Designing a minibinder against a NifU-like protein

A methionine on one of the target's helices meets several binder side chains at once, making it the landmark of this site. The target is a NifU-like protein from Actinomycetes, possibly a single domain of it, and the binder is a 71-residue minibinder. Every structure and binding effect described here is a computed prediction, and none has been measured.

Target sequence: MTEPEKIEQFRRTLAQDGYHLAVAESPGSVVVTITADPESCNDCLAPKAVLRGMLAPALGVPPEDIELRYPGEAGEDTEGKNT

Starting binder: SRRQLKQFLKLFLVFVMQNPDELEESLRFLREMFRREFGGMIEGDVERIIRAFREDIRRGERLLREVIRRL

This is the structural model for those sequences.
């Protein structure tokens, strides 16, 4: 099974639960962004360690080279609430 | 949570069937992630899944699909 086909299987599985996988490749690293539909629970995603471990073979990189971004995380707009 | 566990198992099913030549590594990953992330108190189900995959990957697949369906 090709790497693109492997990624699509994960994408479809996540889409069934209302989550959308986006992959941005660059030399030596991969950024994986997961967004959630409005009705989906941000806290219902599998832990990041799980996704890193499973996506790594499909992306062809070590898990530590995957920058995984979950919905509602990093607070690009919510960073300042501080509570 | 139950939803996180269900999603984890659905993703693991995809993962294990994509990497059949790495079965033991995949099963080790399942055991470790389950214990670390899902509390470790449901060891029996995970160990049954692992044993089934070791005996016959198709038996493992069928058992895991059944477990997923019940969640």
């Amino acid at each position: 099974m090709t790497e693109p086909e492997k990624i699509e299987q994960f994408r479809r599985t996540l889409a069934q639960d209302g989550y959308h996988l986006a992959v941005a490749e660059s030399p030596g690293s991969v950024v994986v962004t997961i967004t959630a539909d409005p009705e989906s629970c941000n806290d219902c995603l599998a832990p990041k360690a799980v996704l890193r471990g499973m996506l790594a073979p499909a992306l062809g990189v070590p898990p530590e080279d995957i920058e995984l971004r979950y919905p509602g995380e990093a607070g690009e707009d919510t960073e300042g609430k501080n509570t | 949570s139950r939803r996180q566990l269900k999603q984890f198992l659905k993703l693991f099913l995809v993962f294990v069937m994509q990497n059949p030549d790495e079965l033991e590594e995949s099963l080790r990953f399942l055991r470790e992630m389950f214990r670390r992330e899902f509390g470790g108190m449901i060891e029996g189900d995970v160990e049954r899944i692992i044993r089934a995959f070791r005996e016959d990957i198709r038996r493992g697949e069928r058992l895991l699909r059944e477990v997923i369906r019940r969640l």

Initially, the binder's first helix lays F8, L11, F12 and F15 against that methionine, target M54, while binder Q7 and K10 engage target D17. Each round applies its substitutions to the baseline, the best design so far.

Round 1. Q: If you try F8->M + F12->L in the binder, what outcome do you anticipate? A: Essentially no change in predicted binding, so the starting design remains the baseline. In the first helix, binder M8 keeps target V50 but trades M54 for A46, while binder L12 still touches target M54. This suggests that other hydrophobic side chains can stand in for these two rings.

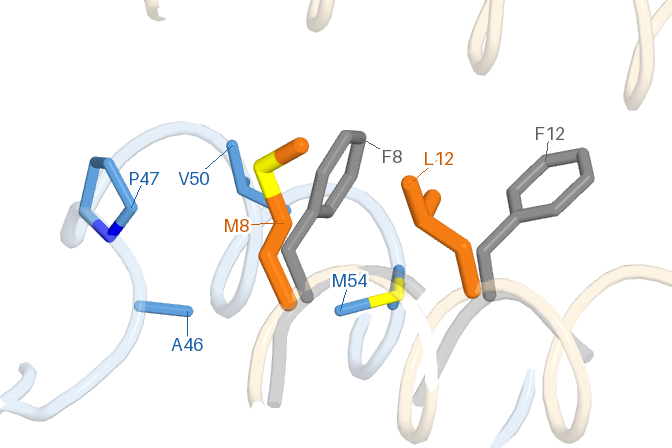
F8->M + F12->L beside target A46, V50 and M54, with old side chains gray, new ones orange and target residues blue. In every panel, a dashed line is a polar contact in that particular model; only those that persist from model to model count as bonds in the text.

Round 2. Q: After Q7->N + F29->N, does the binder hold the target more or less tightly? A: More tightly, by prediction, and both substitutions enter the baseline. The shorter binder N7, in the first helix, keeps its contact with target L45 and its hydrogen bond to the A46 backbone, but loses the bond to D17. In the second helix, position 29 lets go of target V50, G53 and M54. Binder L11 picks up target F10, yet the changes are mostly losses and do not explain the gain.

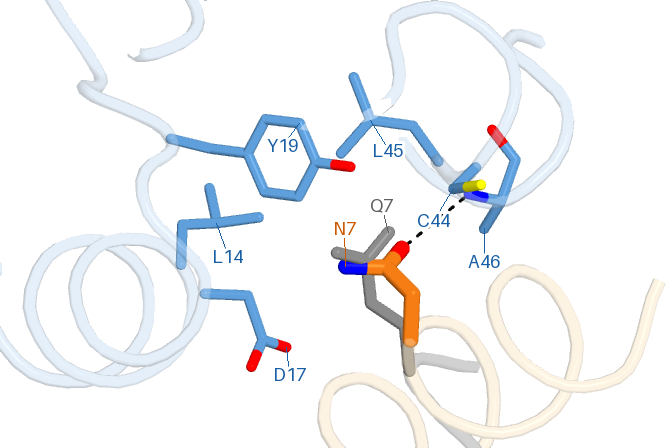
Q7->N beside target D17, L45 and A46.

Round 3. Q: How do Q18->W + N19->L affect the thermodynamic favourability of binding? A: It is computed to fall sharply, and the baseline stands. Binder Q18, at the end of the first helix, hydrogen-bonds to target Q9 and the K6 backbone. Tryptophan instead rests against target K6, P57 and A58, and binder L19, in the following loop, settles on target P57. The added nonpolar contact probably fails to repay the lost hydrogen bonds.

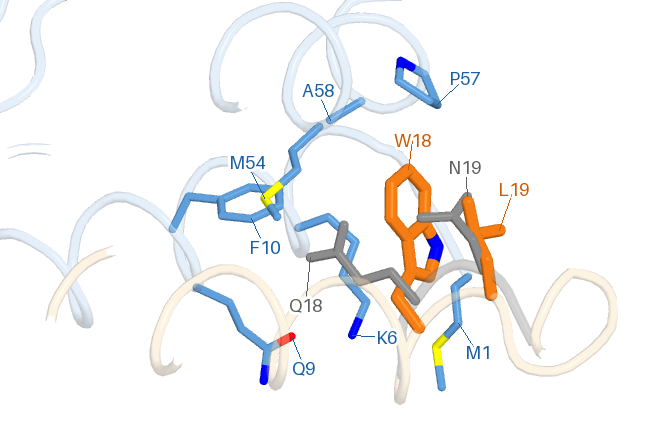
Q18->W + N19->L near target K6, Q9, P57 and A58.

Round 4. Q: By your best estimate, does F15->W + Q18->H strengthen, weaken or preserve binding? A: It greatly weakens predicted binding and is dropped. The larger ring at position 15, in the first helix, leaves target M54 and lies against K6, F10, P57 and A58. Binder H18 touches target Q9 but makes neither of glutamine's hydrogen bonds. Either substitution could be responsible.

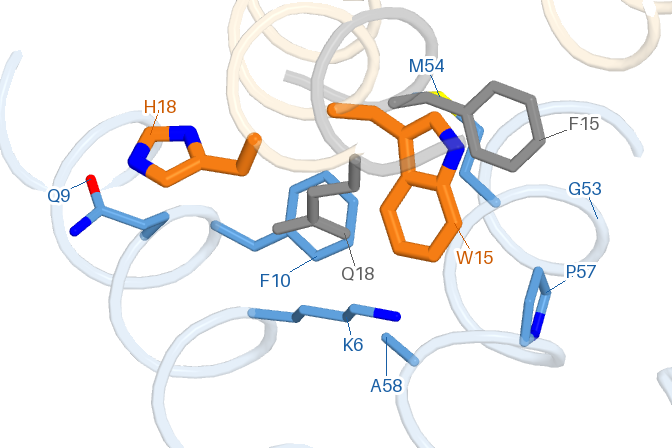
F15->W + Q18->H with target K6, Q9, F10, M54 and P57.

Round 5. Q: Does N7->L + L11->A + Q18->M compromise binding, help it or leave it intact? A: Predicted binding is severely compromised, and the baseline is unchanged. The variant cannot be placed reliably on the target, so its contacts are unknown. In the baseline, binder L11 reaches from the middle of the first helix to target F10, L14 and M54. Alanine would probably leave a gap there, while the other two substitutions remove hydrogen-bonding amides on either side.

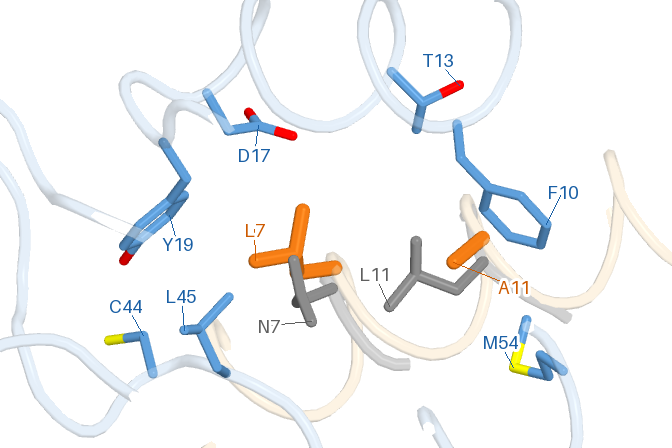
N7->L + L11->A with target F10, D17, L45 and M54.

Round 6. Q: What would you expect from trying K10->R + V14->I + F15->L? A: A large decline in modelled binding, so none is kept. Along the first helix, binder R10 retains the salt bridge to target D17 but loses lysine's hydrogen bond to Q16. Binder I14 meets target Q9, F10 and T13 just as valine does, and binder L15 holds target M54 but no longer reaches P57. These modest losses may contribute, though they hardly account for so large a drop.

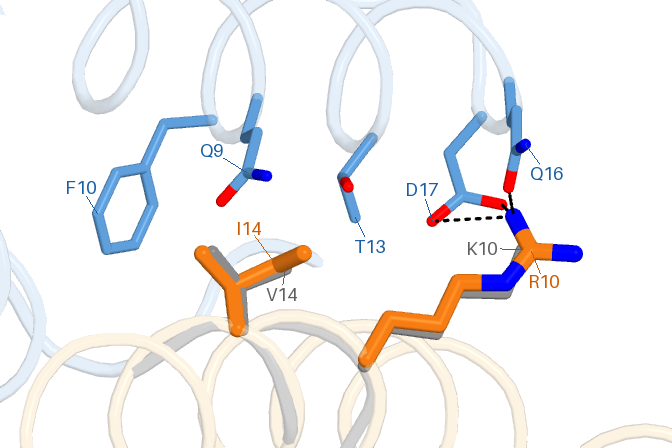
K10->R + V14->I facing target Q9, F10, T13, Q16 and D17.

Round 7. Q: With L11->V + F12->V, is the target bound more or less avidly? A: Less avidly, the prediction suggests, and the baseline stays. Binder V11 keeps target F10 and M54 but exchanges L14 for L51. Binder V12 still touches target M54, although binder F8 no longer does. Valine is shorter than either original residue and less suited to a helix, which may loosen this hydrophobic face.

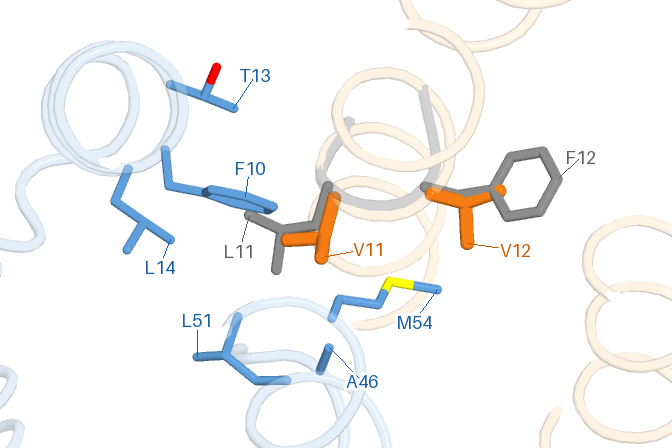
L11->V + F12->V near target F10, L14, L51 and M54.

Round 8. Q: What happens to the favourability of binding with K10->E + L11->A? A: It drops steeply in the prediction, and the pair is discarded. Binder E10 puts a negative charge beside target D17, giving up both that salt bridge and the hydrogen bond to Q16. Binder A11 only grazes target F10, L51 and M54. Charge repulsion and an underfilled hydrophobic patch are both plausible causes, and this round cannot separate them.

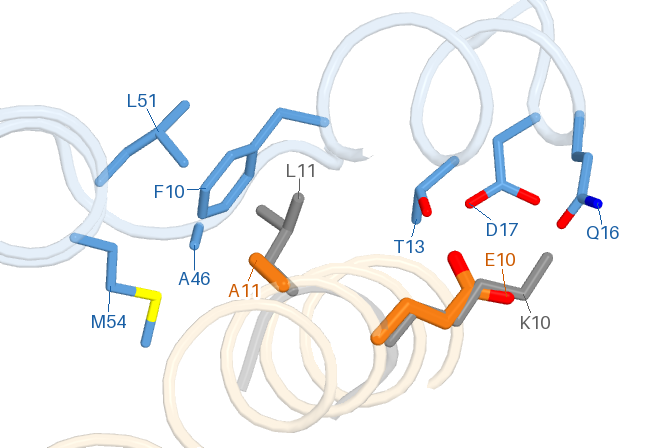
K10->E + L11->A beside target F10, Q16, D17 and M54.

Round 9. Q: Would you estimate that F15->L + Q18->M + N19->L strengthens, weakens or preserves binding? A: It is predicted to weaken binding greatly, so the baseline holds. Binder L15 shifts from target M54 and P57 to F10. Binder M18 lies against target M1, K6 and F10 without hydrogen bonds, and binder L19 merely brushes target K6. As in round 3, nonpolar contact seems a poor replacement for glutamine's polar links.

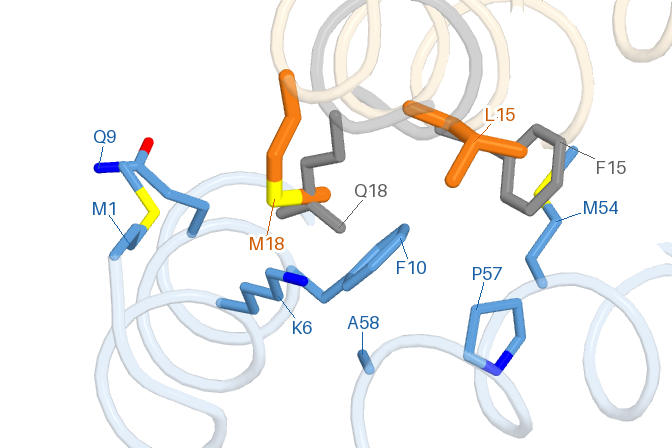
F15->L + Q18->M with target M1, K6, F10, M54 and P57.

Round 10. Q: Can you tell whether S1->R + F15->Y helps, harms or spares binding? A: It harms predicted binding and is not carried forward. At the binder's N-terminus, serine skims target C44, whereas arginine finds no lasting partner. Binder Y15 touches target M54 and P57 just as phenylalanine does. The contacts offer no clear explanation, though placing a hydroxyl against a nonpolar surface could carry a cost.

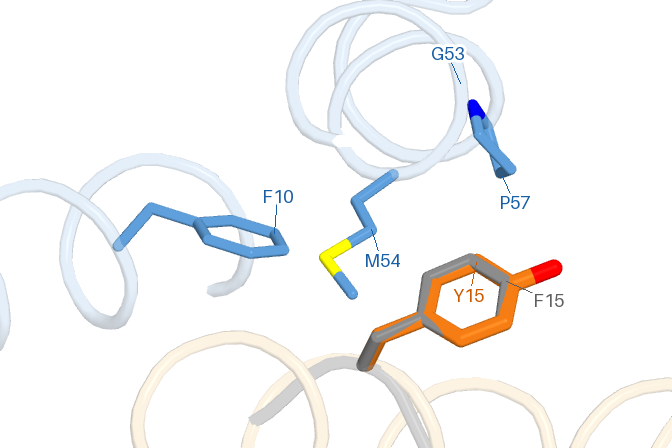
F15->Y beside target F10, G53, M54 and P57.

Round 11. Q: If you put N7->I + Q18->I into the binder, what do you anticipate? A: A decline in computed binding, leaving the baseline in place. Binder I7 gives up the hydrogen bond to the target A46 backbone and sits against D17, Y19 and C44. Binder I18 touches target K6 and F10 but cannot reproduce glutamine's bonds to K6 and Q9. Losing the amides probably leaves polar target groups less well satisfied.

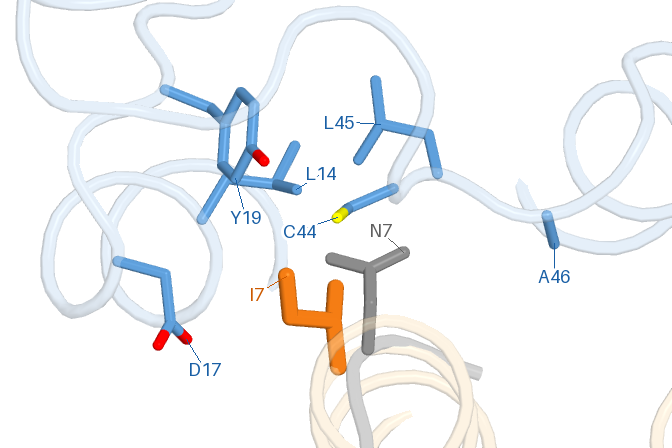
N7->I near target D17, Y19, C44 and A46.

Round 12. Q: After N7->H + L11->F, is binding tighter or looser? A: Looser, as modelled, and neither substitution is kept. Binder H7 hydrogen-bonds to target D17 instead of the A46 backbone and also touches Y19 and C44. Binder F11 keeps target F10 and L14 and adds T13 and L51, but loses M54. The two rings may simply fit less comfortably than the smaller side chains they replace.

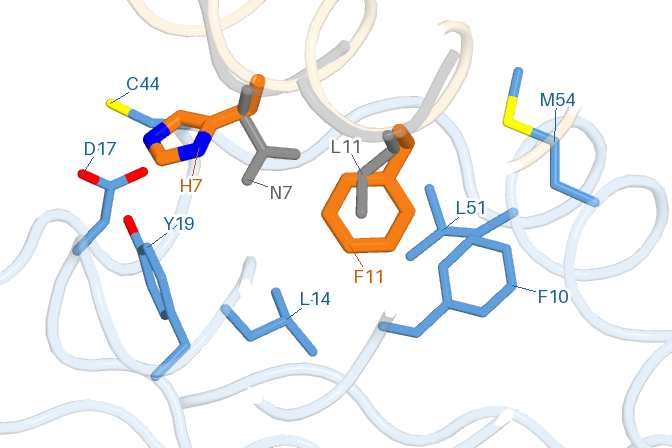
N7->H + L11->F among target F10, L14, D17, Y19 and M54.

Round 13. Q: How does the favourability of binding respond to N29->F + F34->M? A: It is predicted to go up, and this design becomes the baseline. The restored binder F29 brings the second helix back against target V50, G53 and M54. Position 34, in the same helix, has no stable target contact before or after. The regained hydrophobic contact is a tempting explanation, but round 2 improves while removing that ring, so an indirect effect of binder M34 remains possible.

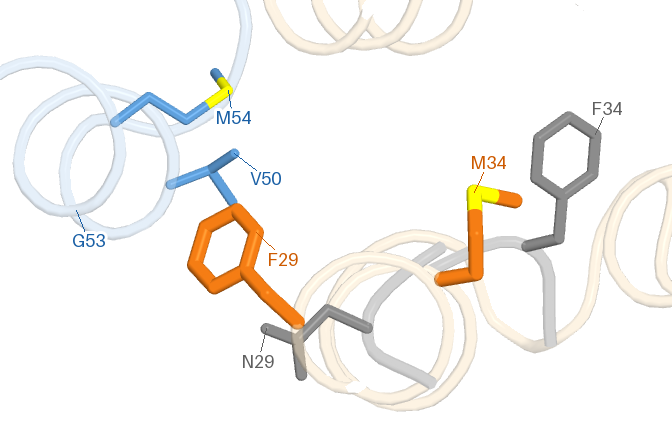
N29->F + F34->M with target V50, G53 and M54.

Round 14. Q: What is your estimate for K10->E + F12->L: stronger, weaker or preserved binding? A: Weaker, by prediction, so the round 13 baseline stays. Binder E10 again replaces the salt bridge to target D17 with a like-charge pairing, while binder L12 maintains contact with target M54. Because F12->L is tolerated in round 1, the charge reversal is the likelier cause.

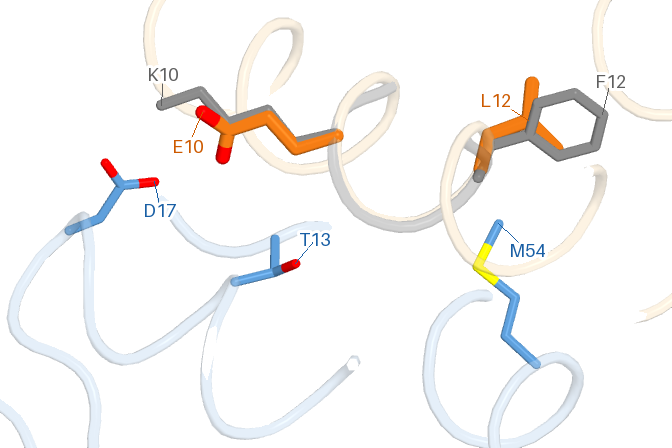
K10->E + F12->L beside target T13, D17 and M54.

Round 15. Q: Does R3->M + N7->M leave binding intact, improve it or compromise it? A: It compromises modelled binding and is set aside. Position 3, in the binder's opening loop, touches target C44 with either side chain. Binder M7 spreads across target L14, D17, Y19 and L45 but loses the hydrogen bond to the A46 backbone. Together with round 11, this suggests that position 7 benefits more from a small polar group than from broader contact.

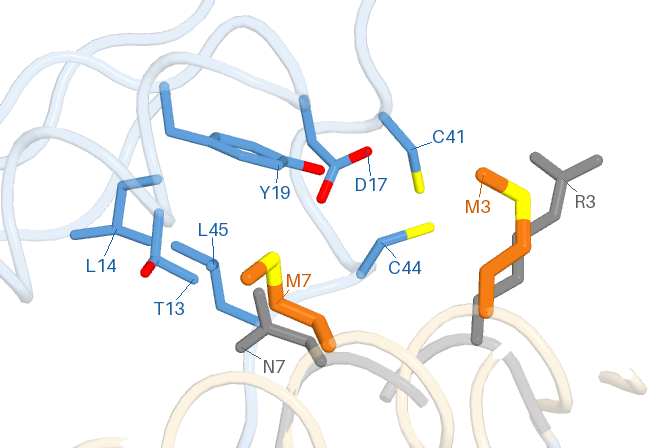
R3->M + N7->M near target L14, D17, Y19, C44 and L45.

Round 16. Q: What outcome would you anticipate from Q4->W + I42->L + I57->P? A: An improvement in predicted binding, and all three join the baseline. In the opening loop, binder W4 gives up a hydrogen bond to the target L45 backbone but covers target C44, L45, A46 and P47. Binder N7 switches its hydrogen bond from target A46 to D17. Binder positions 42, in a loop, and 57, in the fourth helix, make no lasting target contact before or after. The broad ring on the target loop is a plausible source of the gain, but no variant isolates it.

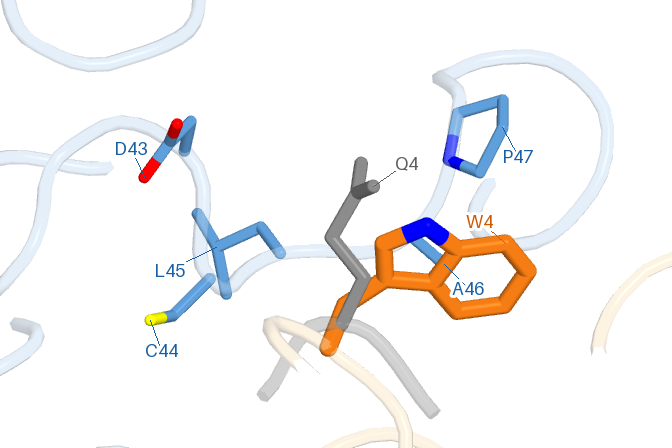
Q4->W alongside target D43, C44, L45, A46 and P47.

Round 17. Q: After R3->D + L11->R, does the binder hold the target more or less avidly? A: Far less avidly, according to the prediction, and the baseline is retained. No dependable bound arrangement emerges, so only the old contacts can guide an explanation. Binder L11 sits among target F10, T13, L14 and M54, a largely nonpolar patch where burying arginine's charge would probably be costly. Binder R3 lies just within reach of target D43, which an aspartate might repel.

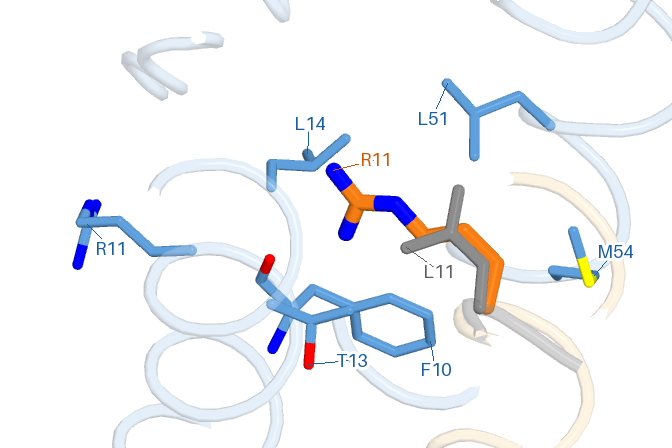
L11->R, with the variant laid onto the baseline's pose, among target F10, T13, L14, L51 and M54.

The best design overall comes from round 16 and differs from the start by Q4->W + Q7->N + F34->M + I42->L + I57->P. It is predicted to bind far better than the starting binder, and its interface is modelled with confidence.

Final binder: SRRWLKNFLKLFLVFVMQNPDELEESLRFLREMMRREFGGMLEGDVERIIRAFREDPRRGERLLREVIRRL

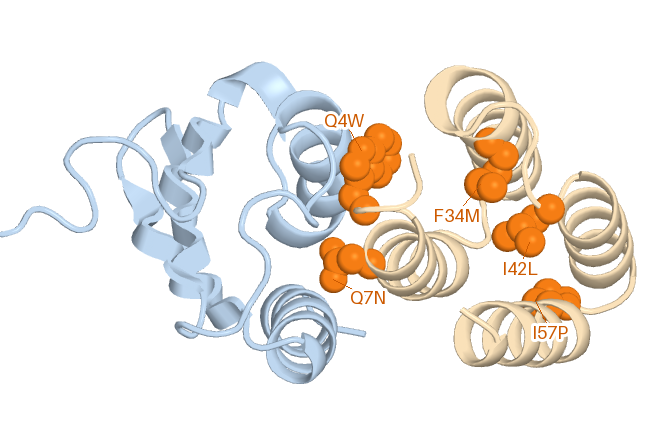
The final complex, with the target pale blue, the binder pale orange and side chains that differ from the start as orange spheres.

The predictions favor a hydrophobic helix face with polar anchors around it, although each preference is inferred from substitutions made in groups. At the centre, they favor leucine at binder position 11 against target F10, T13, L14 and M54, and phenylalanine at 15 against target M54 and P57. Binder F8, V14, F29 and M33 extend this surface, and positions 8 and 12 appear to tolerate methionine and leucine, respectively. Tryptophan at binder position 4 seems to suit the target loop from C44 to P47.

For the anchors, they favor asparagine at binder position 7 and lysine at 10 near target D17, plus glutamine at 18 to hydrogen-bond with target Q9 and the K6 backbone. The binder changes they argue against are a negative charge at 10, a smaller, aromatic or charged side chain at 11, leucine or a larger ring at 15, and a nonpolar residue or histidine in place of the amides at 7 and 18.